# Substitutions in a minibinder against lactoylglutathione lyase

Target, lactoylglutathione lyase from Eubacteriales: MDKPIEDMRLAQIGFLVNDIEKTKKEFARFFGVEEPETVNSGEFEITKTQYRGEPAPKAKCYMTFFYFGDLQMELIQPNEEPSIWKEHLEQFGEGIHHISFNVKGMQKTISACEDWGMELLQKGEYRRGNGRYAFMDALDSLKVVVELLERDE

Starting minibinder: NDDDDENAPVDEDLLEALLEELLDRLDEIGPDFGNTDMQEVAAEVAAGIESPAYRPRVKNRLLSRASAEKYG

Predicted structure:
Amino acid sequence: MDKPIEDMRLAQIGFLVNDIEKTKKEFARFFGVEEPETVNSGEFEITKTQYRGEPAPKAKCYMTFFYFGDLQMELIQPNEEPSIWKEHLEQFGEGIHHISFNVKGMQKTISACEDWGMELLQKGEYRRGNGRYAFMDALDSLKVVVELLERDE
Amino acid sequence: NDDDDENAPVDEDLLEALLEELLDRLDEIGPDFGNTDMQEVAAEVAAGIESPAYRPRVKNRLLSRASAEKYG
Repeated sequence: MDKPIEDMRLAQIGFLVNDIEKTKKEFARFFGVEEPETVNSGEFEITKTQYRGEPAPKAKCYMTFFYFGDLQMELIQPNEEPSIWKEHLEQFGEGIHHISFNVKGMQKTISACEDWGMELLQKGEYRRGNGRYAFMDALDSLKVVVELLERDE
Repeated sequence: NDDDDENAPVDEDLLEALLEELLDRLDEIGPDFGNTDMQEVAAEVAAGIESPAYRPRVKNRLLSRASAEKYG
């Protein structure tokens, strides 16, 4: 079985939170850094978000980022519309949602993850149209969601 | 200009111009850039700002905006 992930450097740890302004303030205080800016997810016309195989035109979130060297930490506050972010937040509450890896060949990697036994939960395109992400369900095996990140050449 | 630095809002036109420069520099590195590269380029792009209070605020805004574009 070919390994799904070629580059094992952890790129990101992602959290789901109910109140991003409150939680980011706590992280900033704990780390002793200034609060990062909260930013919005992109519009569906560009992101083309699919949640469990269906278009999710109203799924949006707030995001903010902290950096620890080459590791990025992401906080996500989803809106109230259906998405894997909202589903997970409702089922499990606040906390770590995913770990992320940079990949080349998104569809090939999704297929390798599916052969490993993971379900594709959600995917979308970046705001600049220059890349994509996918969330793979590894909760039964790895106890976390695995996110695949890819930038175009 | 010392009087403007501590509380001045970040100039959005400046931010957009510097963000464009940051993204161009990341493109020059290529698609394999990492989060450390993004942090370093953001600091380099902001380095021309003389004010020690304003510079890090602009850098932080650049980094947040670049991260939202999913460059890193």

All structures and changes in binding described here are computed predictions, with nothing measured at the bench.

## Round 1: D32H + A68S + E69I

In the starting binder, loop residue Asp32 forms a salt bridge with target Lys104, while Ala68 and Glu69 in helix 3 rest against target Val39 and Arg128, respectively. D32H + A68S + E69I comes out far behind in the prediction. The variant cannot be placed reliably on the target. Removing two acids beside basic target residues may be costly, but the three effects cannot be separated.

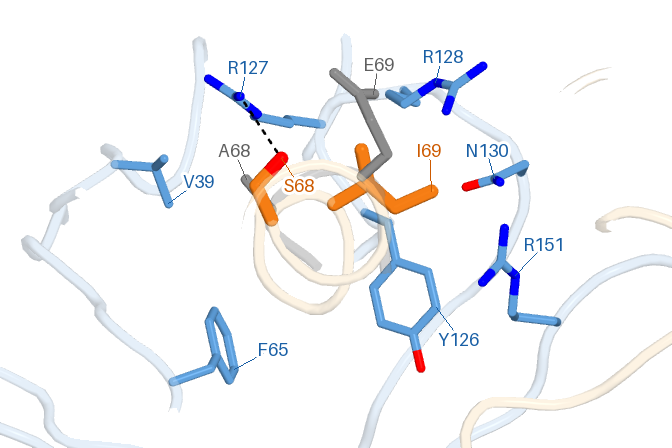
E69I and A68S near target Val39, Phe65, Arg127 and Arg128, with old side chains in gray, new ones in orange and target residues in blue. Throughout, dashed lines are the polar contacts of just the one model drawn; the description keeps to bonds found in a majority of the models.

## Round 2: N35H

Binder Asn35, in helix 2, hydrogen-bonds to the backbone of target Ala11 and Asp70 and lies against target Tyr67. The predicted effect of N35H is negative. No dependable binding mode emerges, perhaps because an imidazole ring cannot reproduce the hydrogen-bond geometry of the compact amide.

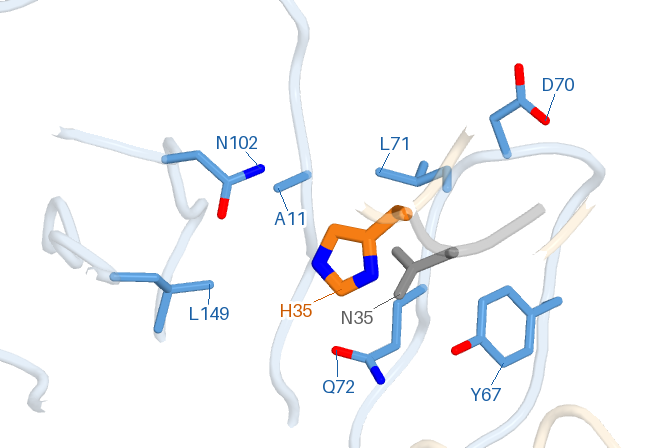
N35H among target Ala11, Tyr67, Asp70 and Leu71.

## Round 3: P31K + N35G + Q39M

This round changes binder Asn35 again, along with loop residue Pro31, which touches target Glu153 and bonds through its backbone to target Arg151, and Gln39 in helix 2, which meets target Tyr67 and the Gly69 backbone. P31K + N35G + Q39M is expected to be a much weaker binder than the start. Its position on the target is uncertain. It probably suffers from losing two amides, from a more flexible backbone, or both.

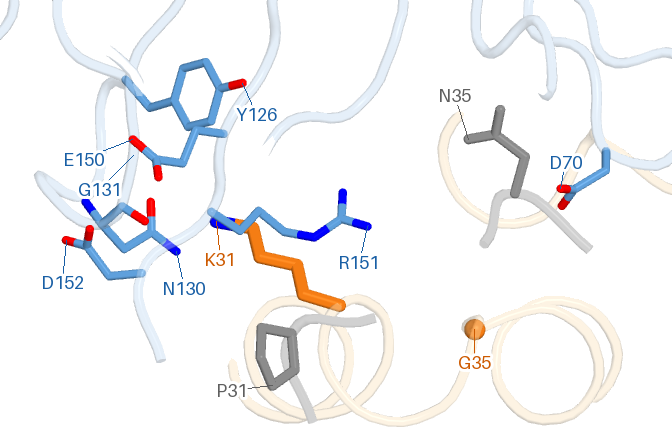
N35G and P31K, superimposed on the earlier design's pose, near target Asp70, Arg151 and Asp152.

## Round 4: L23M + D32H + E69D

Binder Leu23, in helix 1, and Glu69 both lean on target Arg128, and binder Asp32 pairs with target Lys104. With L23M + D32H + E69D, the design falls behind the start in the prediction, and its contacts cannot be read with confidence. Both variants containing D32H fare poorly, which hints that the salt bridge matters, though neither isolates it.

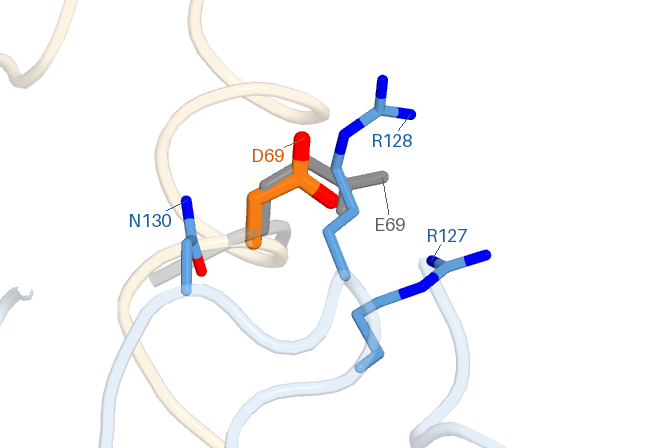
E69D beside target Arg127, Arg128 and Asn130.

## Round 5: G72I

Gly72, the binder's C-terminal residue, makes no consistent contact with the target. The predicted effect of G72I is strongly positive, and this variant becomes the current lead. The isoleucine settles against target Met63, Tyr126 and Tyr133, and its backbone hydrogen-bonds to target Gln12. Elsewhere, binder Met38 reaches target Tyr67, and binder Glu69 gains a salt bridge to target Arg127. A branched hydrocarbon suits this patch of methionine and aromatic rings, and likely anchors the end of the chain.

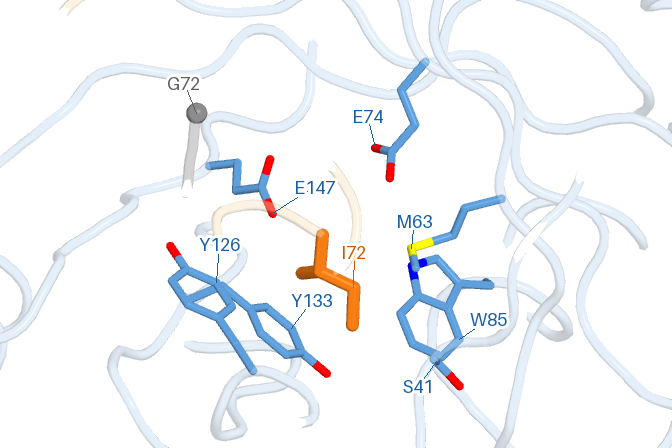
G72I near target Met63, Trp85, Tyr126 and Tyr133, with the old binder superimposed on the new pose.

## Round 6: A68T

The methyl group of binder Ala68 sits against target Val39. A68T comes out far behind the current lead in the prediction, leaving no trustworthy arrangement to inspect. Space here may be too tight for a β-branched side chain, and threonine is also a poorer helix former than alanine.

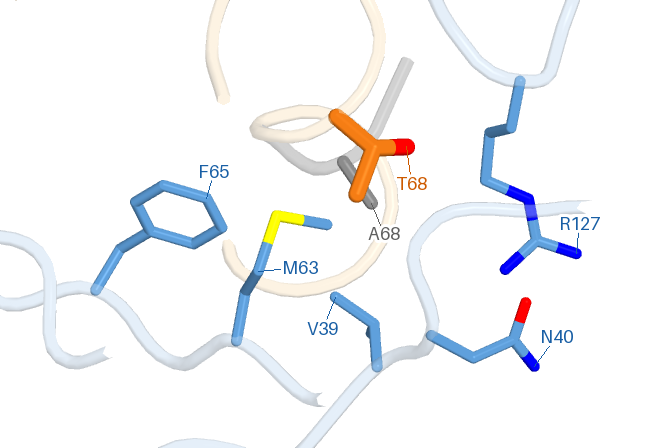
A68T beside target Val39, Met63, Phe65 and Arg127.

## Round 7: R65I

In helix 3 of the current lead, Arg65 lies along target Glu37 and forms a salt bridge with it. R65I has a large negative predicted effect. The isoleucine finds no lasting partner, and the bridge from binder Glu69 to target Arg127 also disappears. This charged part of the target seems to call for a side chain with reach and a polar tip.

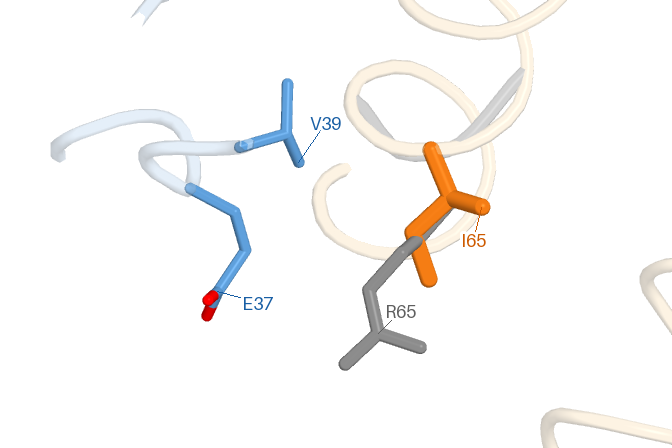
R65I near target Glu37 and Val39.

## Round 8: N60H + Y71T + I72V

Binder Asn60, in helix 3, hydrogen-bonds to the backbone of target Glu35. In the binder's tail, Tyr71 contacts target Phe65, Gln72 and Leu149 and bonds to target Arg151, while its neighbor Ile72 covers the patch around target Met63. N60H + Y71T + I72V is expected to be a far weaker binder than the current lead, and its placement is unreliable. Shrinking both tail residues may loosen the anchor, although the histidine could also be responsible.

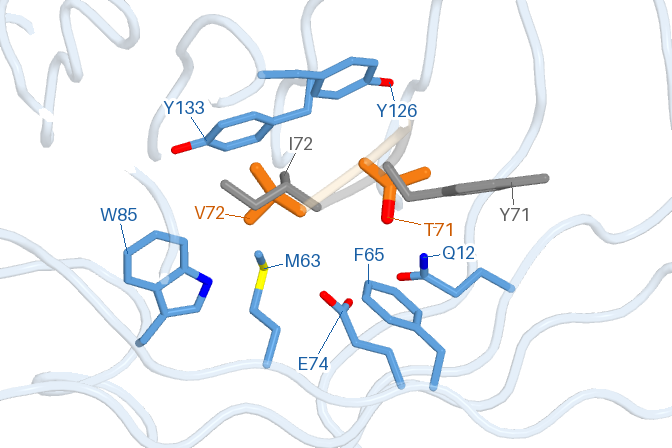
I72V and Y71T among target Met63, Phe65, Trp85 and Tyr133.

## Round 9: G34T + P56R + S64T

Binder loop residue Gly34 only grazes target Asp70. In helix 3, Pro56 has no regular partner, and Ser64 touches target Glu37 and hydrogen-bonds to its backbone. G34T + P56R + S64T comes out ahead in the prediction, so all three join G72I in the current lead.

The new Arg56 forms a salt bridge with target Glu34, Thr64 gives up the hydrogen bond but adds contact with target Val39, and Thr34 merely brushes target Arg9 and Asp70. Binder Ser67 gains a bond to target Gln72, while binder Met38 and Tyr71 leave target Tyr67 and Phe65, respectively. The charge pair and the extra methyl at position 64 are plausible contributors, but neither is tested alone.

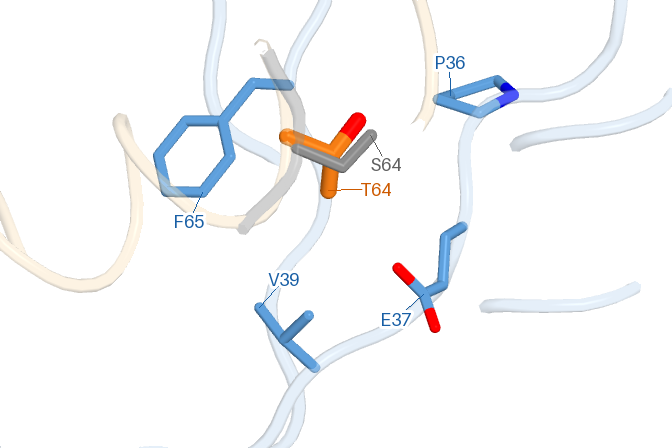
S64T beside target Pro36, Glu37, Val39 and Phe65.

## Round 10: K70Y

At the end of helix 3, binder Lys70 makes only glancing contact with target Tyr126, Asn130 and Arg151. The K70Y variant is expected to be a stronger binder and takes over as the current lead. The tyrosine lies against target Asn130 and Arg151 and hydrogen-bonds to target Arg128. That arginine also gains contact with binder Leu23 and a salt bridge to binder Asp27, losing one to binder Glu69. Replacing a positive charge among arginines with a polar aromatic ring probably eases repulsion and improves packing.

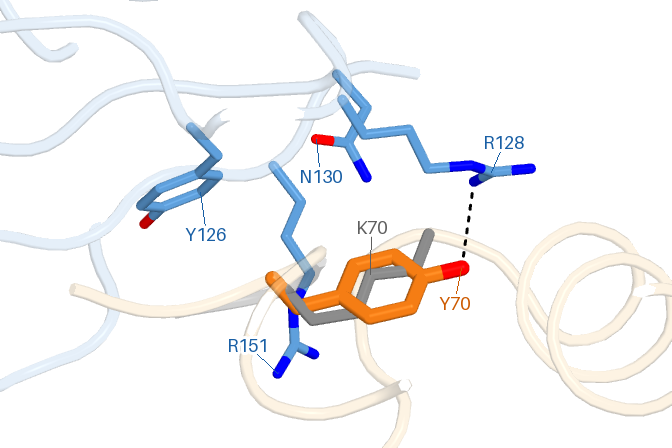
K70Y among target Tyr126, Arg128, Asn130 and Arg151.

## Round 11: D27N

Binder Asp27, in helix 1, now pairs with target Arg128. D27N leaves the prediction essentially unchanged and is not kept. The asparagine holds no stable contact, and target Arg128 leaves binder Leu23 and Tyr70 to pair with binder Glu20 and Glu69. These other acids appear to compensate.

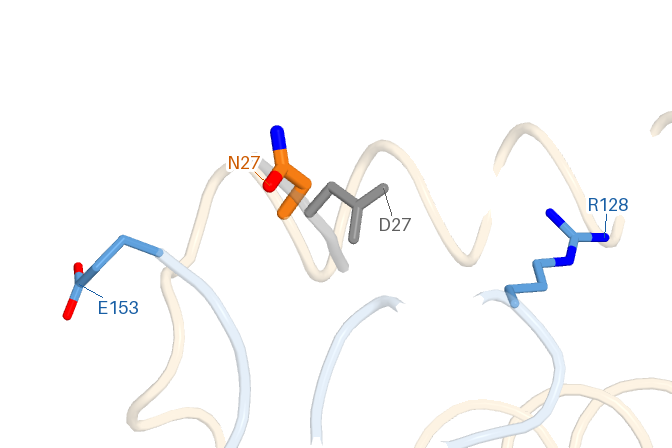
D27N near target Arg128 and Glu153.

## Round 12: R65Q

Binder Arg65 still makes its salt bridge with target Glu37. R65Q comes out about level in the prediction, and the current lead stands. The glutamine hydrogen-bonds to both Glu37 and Arg127 of the target. Set beside R65I, this suggests that the position needs hydrogen bonding more than a formal charge.

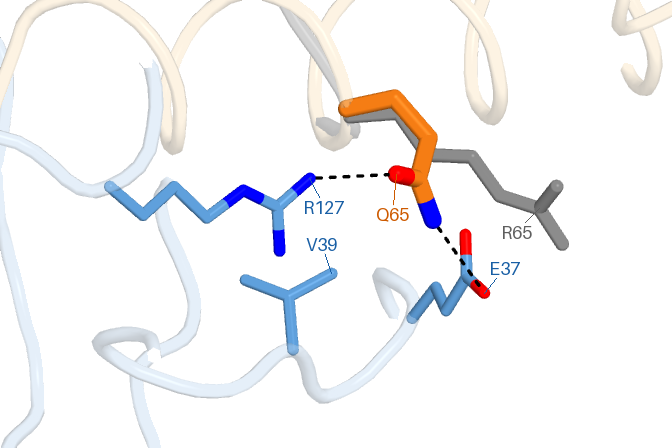
R65Q with target Glu37, Val39 and Arg127.

## Round 13: F33I

Binder loop residue Phe33 rests on target Arg151 and also holds it through a backbone hydrogen bond. For F33I, the predicted effect is negative. Isoleucine still touches the arginine but loses that bond, as do binder Pro31 and Tyr71 theirs, and the arginine turns to binder Leu26, Asp27 and Gly30. A flat aromatic face probably positions the guanidinium group better than a branched aliphatic chain can.

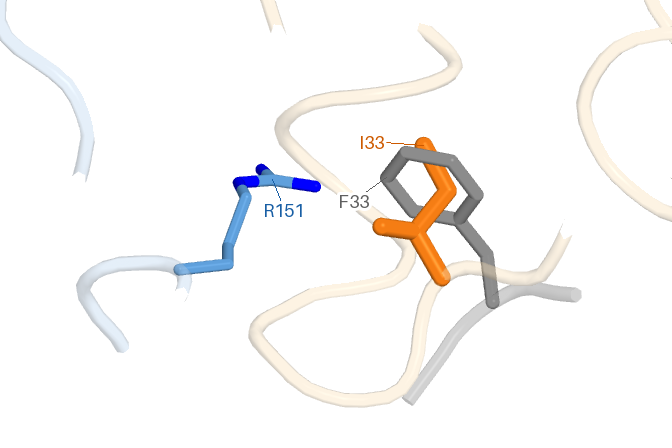
F33I beside target Arg151.

## Round 14: Y71T

In the current lead, Tyr71 touches target Phe65, Gln72 and Leu149 and hydrogen-bonds to target Arg151. Y71T has a roughly neutral predicted effect and is not carried forward. Threonine keeps the contact with target Phe65, and both it and the backbone of binder Ile72 bond to target Gln12, which may offset the missing ring. This shifts suspicion in round 8 toward N60H, I72V or the combination, although the surrounding design has since changed.

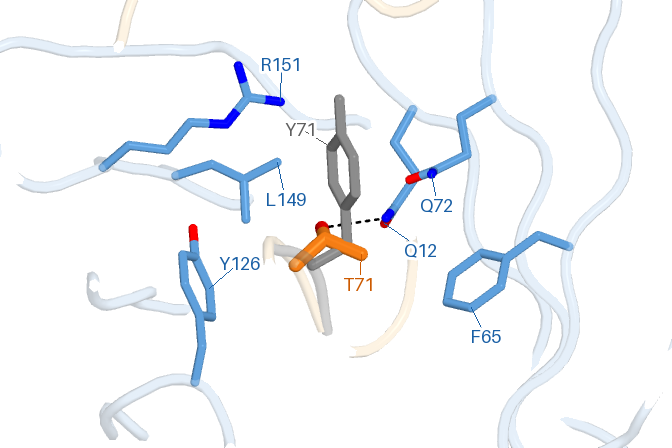
Y71T among target Gln12, Phe65, Gln72, Leu149 and Arg151.

## Round 15: F33A

This substitution cuts binder Phe33, which lies on target Arg151, back to a methyl group. F33A is expected to be a much weaker binder than the current lead. Its backbone bond survives, but the side-chain packing is gone, as are the bonds from binder Pro31 to target Arg151 and from binder Tyr70 to target Arg128. The order of phenylalanine, isoleucine, then alanine suggests that covering target Arg151 is what counts.

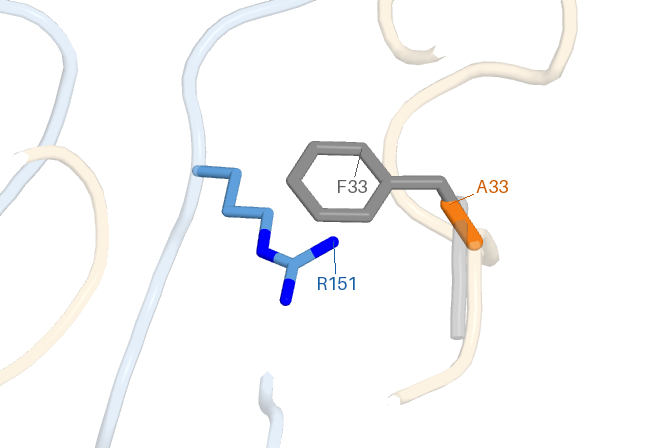
F33A beside target Arg151.

## Round 16: R57H

Binder Arg57, in helix 3, scarcely reaches target Glu34. R57H makes no appreciable difference to the prediction, so the arginine stays. Histidine lies against the glutamate and hydrogen-bonds to it, and the contacts do not explain why this brings no gain.

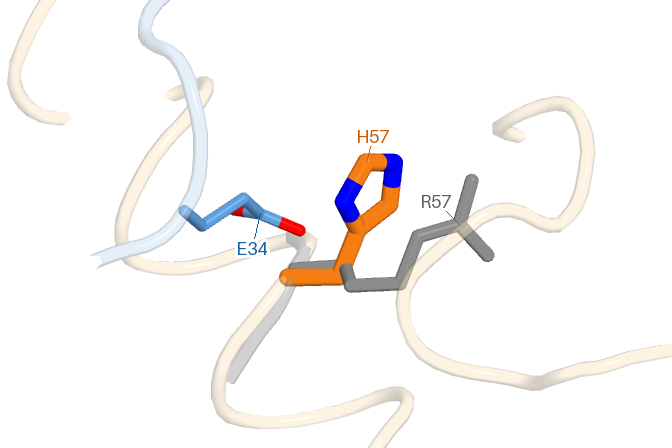
R57H next to target Glu34.

## Round 17: L23Y + L63S + R65L

Binder Leu23 contacts target Arg128, while in helix 3 Leu63 leans on target Tyr67 and Arg65 pairs with target Glu37. L23Y + L63S + R65L comes out behind the current lead in the prediction. The new Tyr23 and Ser63 keep their partners, but Leu65 only skims target Val39 and Arg127. Binder Asp27 loses its salt bridge, and the bonds around binder Asn35 rearrange. A penalty for a nonpolar residue at position 65 would agree with round 7, though the other substitutions may contribute.

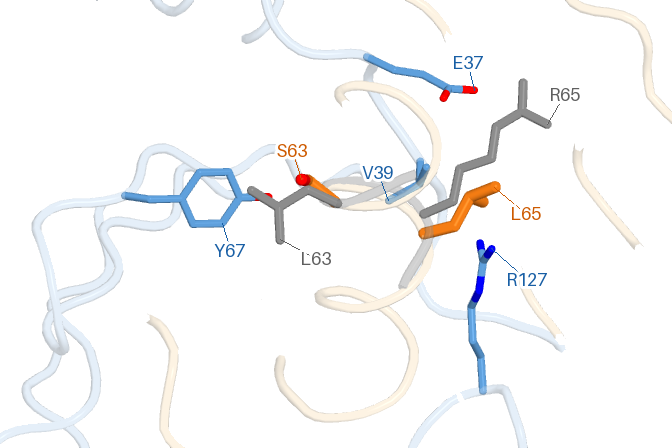
R65L and L63S near target Glu37, Val39, Tyr67 and Arg127.

## The best design and what the target wants

The best design is that of round 10, carrying G34T + P56R + S64T + K70Y + G72I. It is expected to be a much stronger binder than the start, and its interface is modelled with confidence.

Its sequence: NDDDDENAPVDEDLLEALLEELLDRLDEIGPDFTNTDMQEVAAEVAAGIESPAYRRRVKNRLLTRASAEYYI

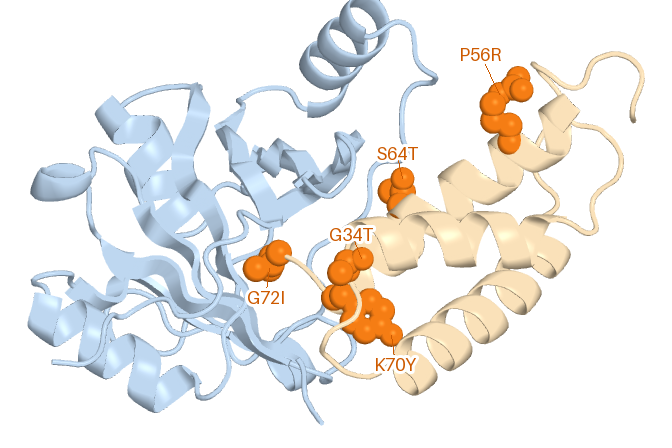
The whole final complex, with the target in pale blue, the binder in pale orange and side chains that differ from the start as orange spheres.

The predictions favor a substantial hydrophobic residue at binder position 72, where isoleucine ends up against target Met63, Trp85 and Tyr133. They also favor aromatic rings beside target Arg151, supplied by binder Phe33 and Tyr70. Along helix 3, they prefer a small alanine at 68, against target Val39, and a long polar residue at 65, either arginine or glutamine, facing target Glu37. Asparagine at binder position 35 suits the target backbone at Ala11 and Asp70, while binder Thr34, Arg56 and Thr64 are supported only as a group.

Binder positions 27, 57 and 71 each tolerate the single substitution tried there. The changes to avoid, on these predictions, are removing the ring at 33, putting histidine at 35, making 65 nonpolar, placing threonine at 68 and leaving 72 without a side chain.